Interviewer: The target is the medium/long-chain acyl-CoA thioesterase YigI from Burkholderiaceae.

Target sequence: MQTHVTAVAHVEQDDDDQIPEGFQLMPMFGPFHELVGAIWYRKSERGHVVGMRMREKHRNLGQMMHGGMVCMLADTAITWASKYSRQPPVKVLTTNLTVNFLGGAQPGDWVEAHVDVLRSGKRVVFSDCLIWANGLRIAQASAQFQVIGQMDG

Starting minibinder sequence: SRKAELREQLPLAKKLRKPYAEADALAAKLKKRLKKEKDKKSKAYKEARAYVRKVKRDLYLIEFDSVGAPGKKLRAFIKQVEGFVAKLKKFLA

In silico complex, binder last:
Amino acid sequence: MQTHVTAVAHVEQDDDDQIPEGFQLMPMFGPFHELVGAIWYRKSERGHVVGMRMREKHRNLGQMMHGGMVCMLADTAITWASKYSRQPPVKVLTTNLTVNFLGGAQPGDWVEAHVDVLRSGKRVVFSDCLIWANGLRIAQASAQFQVIGQMDG
Amino acid sequence: SRKAELREQLPLAKKLRKPYAEADALAAKLKKRLKKEKDKKSKAYKEARAYVRKVKRDLYLIEFDSVGAPGKKLRAFIKQVEGFVAKLKKFLA
Repeated sequence: MQTHVTAVAHVEQDDDDQIPEGFQLMPMFGPFHELVGAIWYRKSERGHVVGMRMREKHRNLGQMMHGGMVCMLADTAITWASKYSRQPPVKVLTTNLTVNFLGGAQPGDWVEAHVDVLRSGKRVVFSDCLIWANGLRIAQASAQFQVIGQMDG
Repeated sequence: SRKAELREQLPLAKKLRKPYAEADALAAKLKKRLKKEKDKKSKAYKEARAYVRKVKRDLYLIEFDSVGAPGKKLRAFIKQVEGFVAKLKKFLA
């Protein structure tokens, strides 16, 4: 059976009605986000959740989600949560992002980053996330941000 | 329905992206020019600086408020951000 048919069907199902309930479209600002495609957001009881549908364009040569794409999702998710970790929102600059790759995802998988803002201080924000696909953790990430301003002031 | 709402929201969110990115870039460019300005007490300088601050604040809030926004609100954001682009270009002209 040819995998080309599966890939074509996946592209034809680019309709976002495959998105899990509760997720809302995140703004797609800038050409990098245009390249990666739609990113989705929901609030959970424990914080921010950012998700995406793994597509063929996100894979490495081994049919698994490219490590760089995992890093992009982690960075997007943690940065979003860190900016809005308090009111008014803070301006942040990433100073460290560390990603531990624990597993993989394949085209068609729904991939979620569950973010925990560990500390939102005056000068530094610390956050991490766990990235899940198919009920399994595929990555753990942590990040450190310098606070460079606050939107109200 | 939720499916119908999403079908409306996705194209509008994508349509917002380009003018948003352009406004952000123009505001940054104008801010950089203003840092080099010798006369920081002129009315023209103060008006431009105030507008950069307004645009930066409003863009940041639009980024947050656009998540899950209904089509009517997304269309309003597009018009608002297109206005930012137009006025920022006048300051930079």

Designer: All structures and binding effects discussed here are predicted, not measured.

Interviewer: The first design makes L6->I in the binder's first helix and Y60->M in its second. L6 rests on target D16 and W40, while Y60 lies against target K83, P89 and M151 and hydrogen-bonds to the V90 backbone. Does the modelled complex tighten or loosen?

Designer: It tightens greatly, and this design becomes the reference that further substitutions build on. I6 keeps only target W40. M60 meets target Y84 and K91, with a backbone hydrogen bond to Y84, and binder L61 picks up target M151. Flexible methionine may fit here better than a rigid ring, though I6 could share the credit.

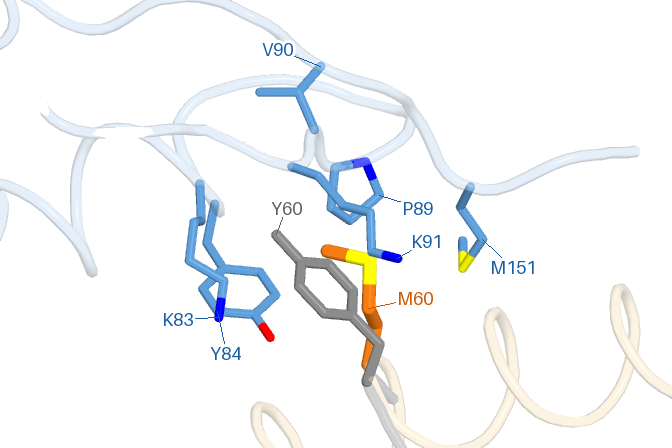
Y60->M among target K83, Y84, P89, V90, K91 and M151, with the old side chain gray, the new one orange and target residues blue. Throughout, dashed lines are the polar contacts of just the one model drawn; only those that persist from model to model count as bonds in the text.

Interviewer: Take R17->K with R57->T. Binder R17 hydrogen-bonds to the target backbone at P27 and M28 and leans on F29 and E34. Binder R57 only grazes target M151 and D152. Better, worse or a tie?

Designer: Far worse in the prediction, so the reference stands. No reliable bound arrangement emerges. Lysine keeps the charge but may not reproduce the hydrogen bonds of arginine's broad guanidinium group. Threonine, a poor helix former, could also contribute.

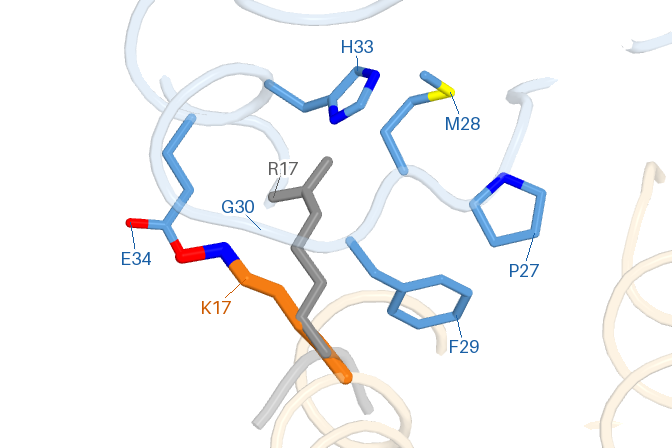
R17->K beside target P27, M28, F29 and E34.

Interviewer: Now R2->P and L16->A, both in the first helix. R2 hydrogen-bonds to the target backbone at I19, P20 and F23, touches I19 and forms a salt bridge with E21. Binder L16 sits against target F29. Is binding stronger or weaker?

Designer: Predicted binding is weaker, and neither is kept. P2 has no lasting contact, although A16 still reaches target F29 and binder I6 gains target D16. Proline cannot donate arginine's hydrogen bonds to that target loop, a plausible cost, but alanine's smaller surface may matter too.

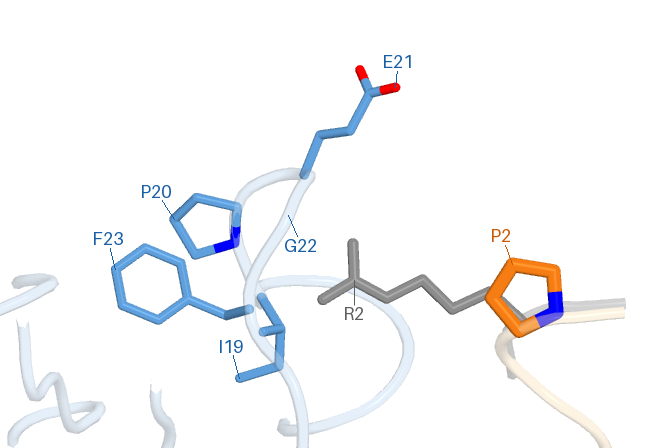
R2->P beside target I19, P20, E21 and F23.

Interviewer: Consider A13->L with K56->N. A13, in the first helix, touches target P27. K56, in the second, sits near another positive charge, target K91. Favourable or unfavourable?

Designer: Favourable for computed binding, and both enter the reference. L13 spans target L25 and P27, and N56 hydrogen-bonds to target K91. Binder M60 adds target V90, while binder G68 loses a backbone hydrogen bond with target L25. Leucine probably covers more nonpolar surface, and asparagine seems to turn repulsion into a polar partnership. Either or both could explain the gain.

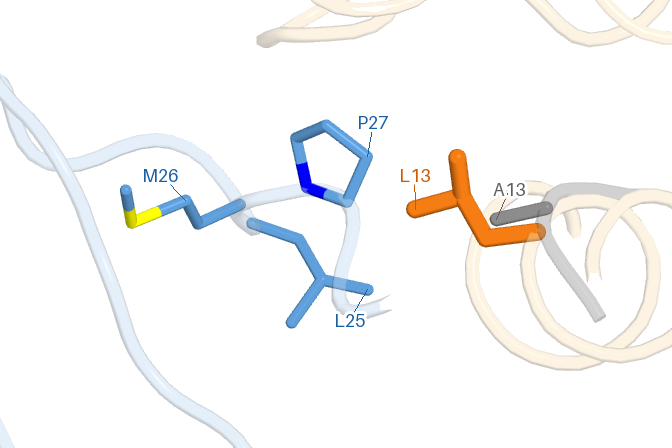
A13->L beside target L25, M26 and P27.

Interviewer: A4->E and E8->K change two first-helix residues with no persistent target contact. Does this design outperform the reference?

Designer: No, it is predicted to underperform and is set aside. The new residues make no persistent contact either, so the interface contacts do not explain the result.

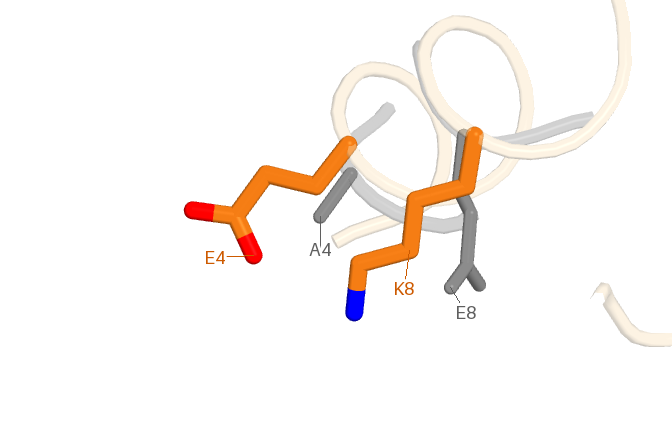
A4->E and E8->K on the binder, with no target residue near enough to show.

Interviewer: Rate D24->Q with F64->L. Binder D24 just brushes target K91, and F64, in the second helix, lies against target W80 and Y84. Does the pair help, hurt or stay neutral?

Designer: It looks about neutral in the model, so the reference is unchanged. Binder Q24 has no steady partner, L64 keeps only target Y84, and binder R7 gains target D15. An aromatic ring at position 64 appears dispensable, although opposing effects could be cancelling.

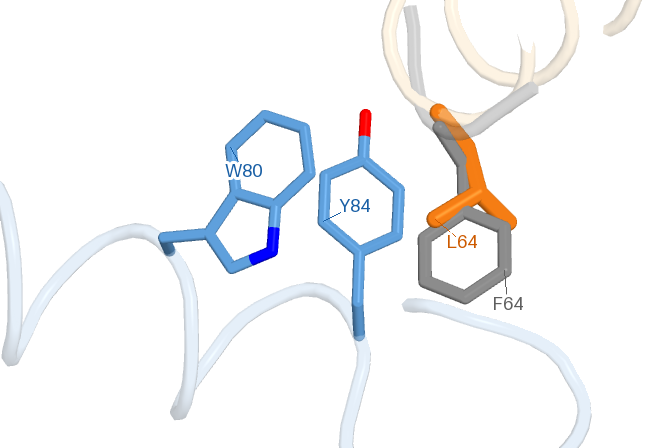
F64->L beside target W80 and Y84.

Interviewer: Next come L10->A and Y20->T in the first helix. L10 contacts target L25, and Y20 contacts target F29. Do they tighten or loosen the modelled complex?

Designer: They loosen it severely and are dropped. The binder has no dependable placement from which to read contacts. Both substitutions shrink side chains that cover a hydrophobic target loop, so lost packing is a likely cause, with the share of each unknown.

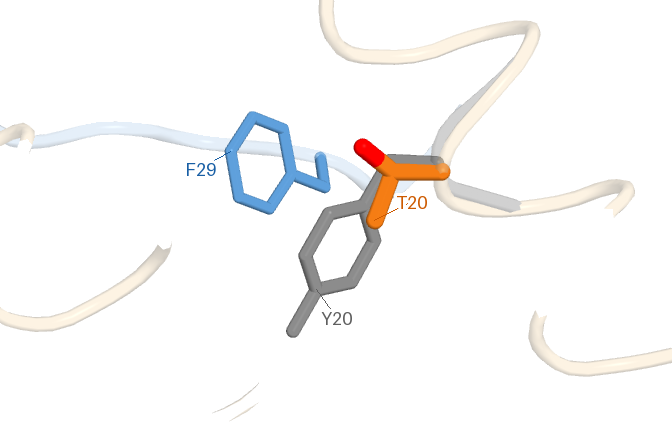
Y20->T near target F29, with the variant overlaid on the reference pose.

Interviewer: How would you tag L10->G with S66->W: better, worse or tie? Binder L10 rests on target L25, and S66, at the end of the second helix, on target P27.

Designer: Much worse by prediction, with no convincing docked structure, so neither stays. Glycine removes leucine's packing surface and can destabilise a helix, while tryptophan may be too bulky for serine's space. Both designs that trim L10 fare badly, but each carries another substitution.

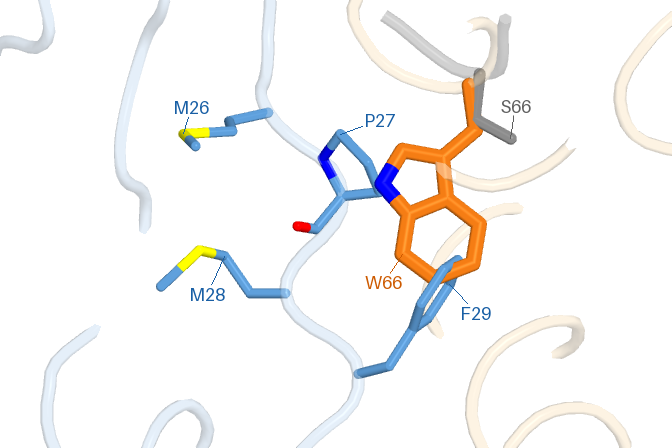
S66->W near target M26, P27, M28 and F29, with the variant overlaid on the reference pose.

Interviewer: What about L16->M with F64->K? Binder L16 touches target F29, and binder F64 touches target W80 and Y84. Stronger or weaker?

Designer: Binding is expected to be stronger, and this becomes the reference. M16 stays on target F29, and K64 lies against target Y84 alone. Methionine may adapt better to the F29 ring, and lysine can lay its hydrocarbon stem on Y84 while leaving its charge in water. With no new partners, the contacts do not reveal which substitution helps.

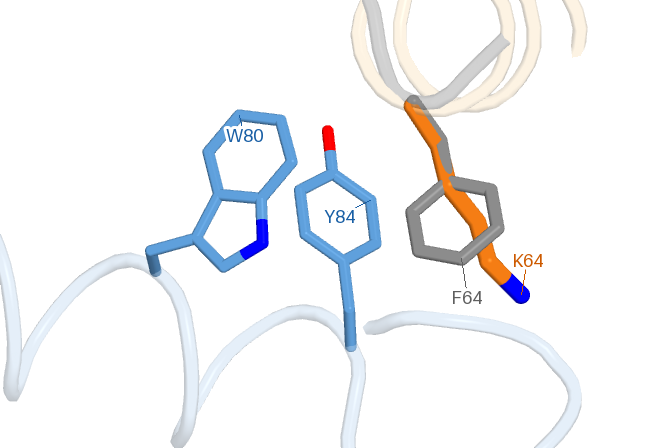
F64->K beside target W80 and Y84.

Interviewer: Then take K64->P and S66->G. Binder K64 leans on target Y84, and binder S66 on target P27. Is that favourable or unfavourable?

Designer: Strongly unfavourable in the model, which gives no trustworthy complex. The reference keeps K64 and S66. Proline interrupts helical hydrogen bonding and glycine adds flexibility, so together they may unravel the helix end that presents binder E63 and the adjoining V67 to the target.

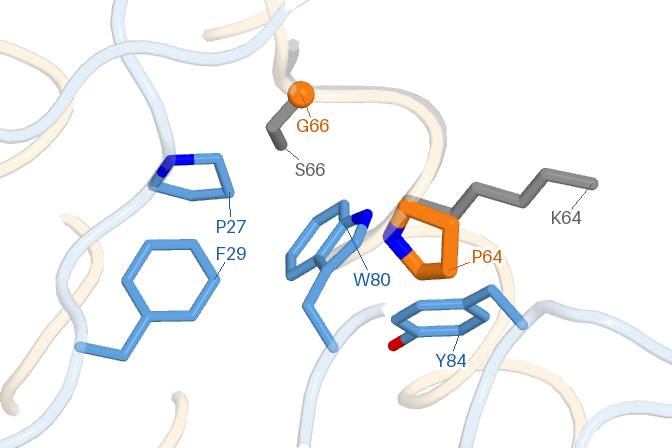
K64->P and S66->G near target P27, F29, W80 and Y84, with the variant overlaid on the reference pose.

Interviewer: R17->L comes paired with Y20->W. Both original residues touch target F29, and R17 also lies against target E34 and forms a salt bridge with it. Does this outperform the reference?

Designer: No, its predicted binding falls short, so it is not carried forward. L17 contacts target F29 and G30, and W20 remains on F29. Leucine cannot pair with the negative charge of target E34, which may explain the decline, though the larger ring at binder position 20 could also fit less well.

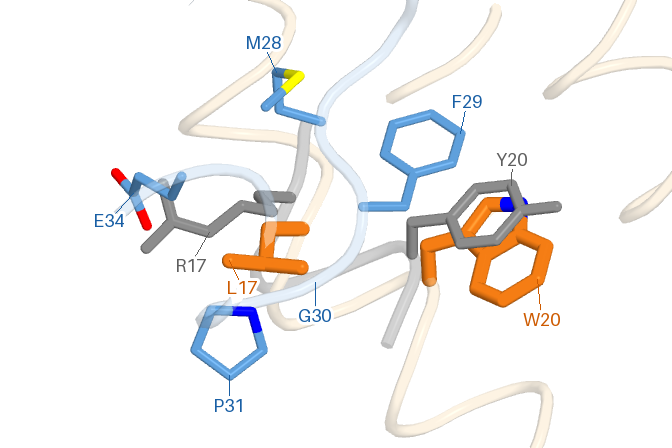
R17->L and Y20->W beside target F29, G30 and E34.

Interviewer: Rate R17->I with E63->D. Binder R17 engages target F29 and E34 as before. E63, in the second helix, rests on target F29 and W80, salt-bridges to K83 and hydrogen-bonds to Y84. Helps, hurts or neutral?

Designer: It hurts computed binding, and the reference holds. I17 touches target M28, G30 and E34 without a salt bridge. D63 keeps only the bridge to target K83. Aspartate is one methylene shorter than glutamate, so reach may matter as well as charge, but its effect cannot be separated from losing arginine.

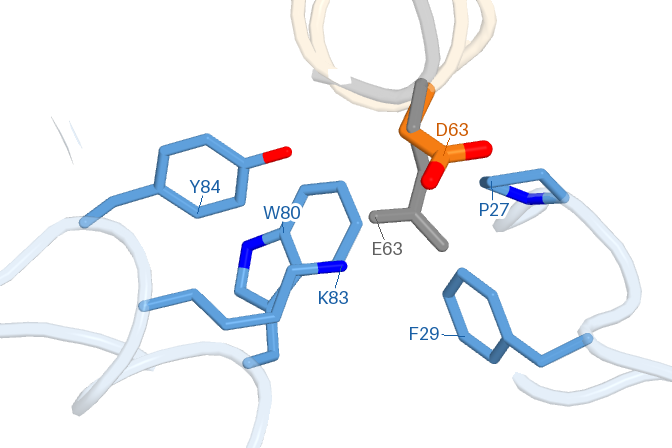
E63->D among target F29, W80, K83 and Y84.

Interviewer: Another design combines R17->N with M60->V. Binder R17 has those same partners, target F29 and E34. Binder M60 nestles among target K83, Y84, P89, V90 and K91, with a backbone hydrogen bond to Y84. Does the modelled complex tighten or loosen?

Designer: It loosens, so both are left out. N17 only skims the target at M28, F29, G30 and E34, and V60 touches just target M151. Binder G68 regains its backbone hydrogen bond with target L25, without making up the difference. Asparagine lacks arginine's length and charge, and short, branched valine probably cannot fill methionine's site.

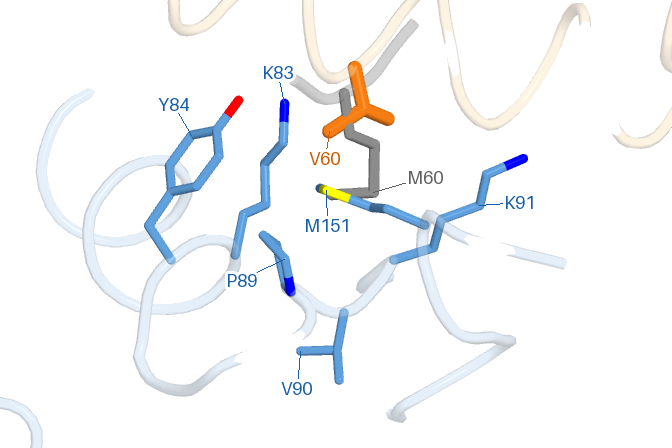
M60->V among target K83, Y84, P89, V90, K91 and M151.

Interviewer: Tag E63->H with V67->Y. Binder E63 engages target F29, W80, K83 and Y84. V67, in the loop after the second helix, tucks against target Q24, P27, Y41 and W80. Better, worse or tie?

Designer: Worse by a wide predicted margin, and neither is adopted. The model cannot place the binder with confidence. Histidine lacks the negative charge that pairs with target K83, and tyrosine may overcrowd the space around valine. Either could disrupt the fit.

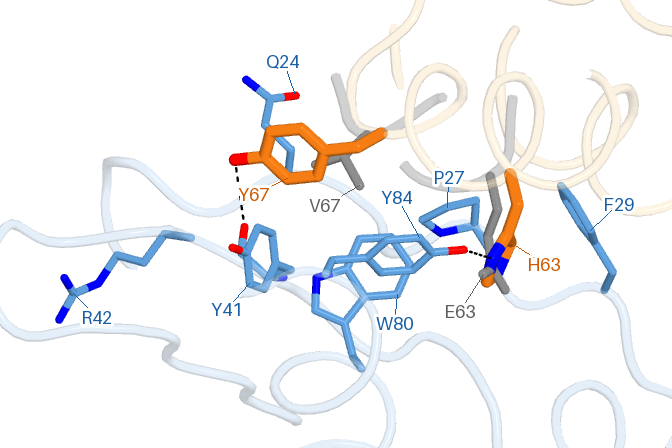
E63->H and V67->Y near target Q24, P27, F29, Y41, W80 and Y84, with the variant overlaid on the reference pose.

Interviewer: Consider M60->Y with V67->A. Binder M60 contacts target K83, Y84 and P89 through K91, and binder V67 contacts target Q24, P27, Y41 and W80. Stronger or weaker?

Designer: Predicted binding is far weaker, with no settled binding position, so the reference remains. Tyrosine may fit methionine's site poorly, and alanine probably leaves a gap where valine sits. The starting design docks with Y60, which hints that A67 contributes, though other positions differ too.

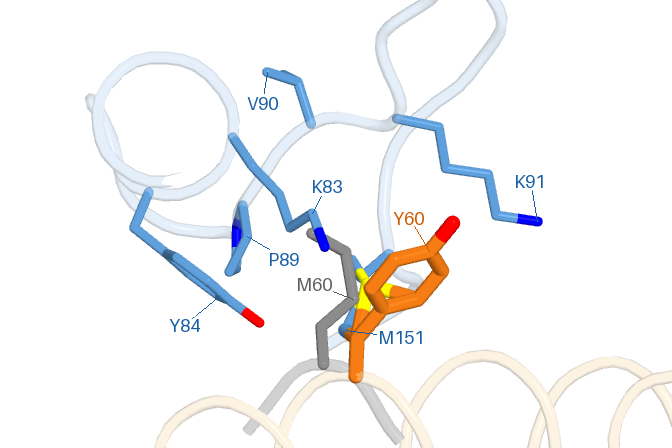
M60->Y near target K83, Y84, P89, V90, K91 and M151, with the variant overlaid on the reference pose.

Interviewer: Which design comes out best overall?

Designer: The one carrying L6->I, A13->L, L16->M, K56->N, Y60->M and F64->K. It is predicted to bind far better than the start, with a confidently modelled interface.

Its sequence: SRKAEIREQLPLLKKMRKPYAEADALAAKLKKRLKKEKDKKSKAYKEARAYVRKVNRDLMLIEKDSVGAPGKKLRAFIKQVEGFVAKLKKFLA

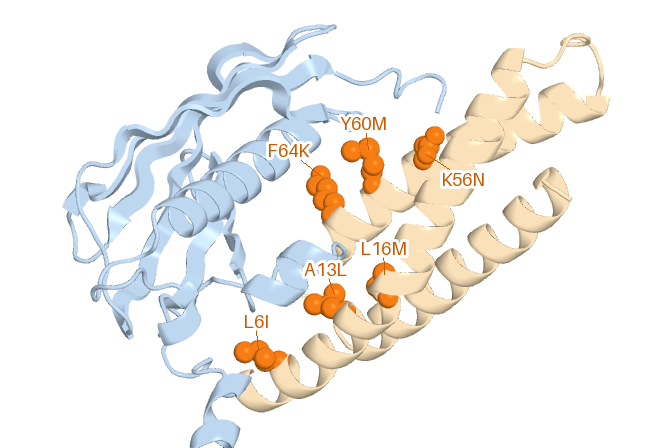
The whole final complex, with the target pale blue, the binder pale orange and side chains that differ from the start as orange spheres.

Interviewer: What does this target want from a binder?

Designer: The substitutions come in pairs, so single-position preferences are inferences. Along the first helix, the predictions favour substantial hydrophobic side chains: I6 on target W40, and L10, L13, M16 and Y20 over the target's L25, P27 and F29. They also favour arginine at binder position 2, for the target's loop backbone, and at 17, for target E34.

On the second helix, they favour neutral, polar N56 beside target K91, flexible M60 between target Y84 and the P89 to K91 loop, and E63 reaching target K83 and Y84. Binder position 64 need not be aromatic, while small S66 and medium-sized V67 appear to suit the surface around target P27.

The predictions argue against replacing those arginines, shortening E63, trimming the hydrophobic face, putting tyrosine or valine at 60, crowding 66 or 67, and introducing proline or glycine into the contacting helices.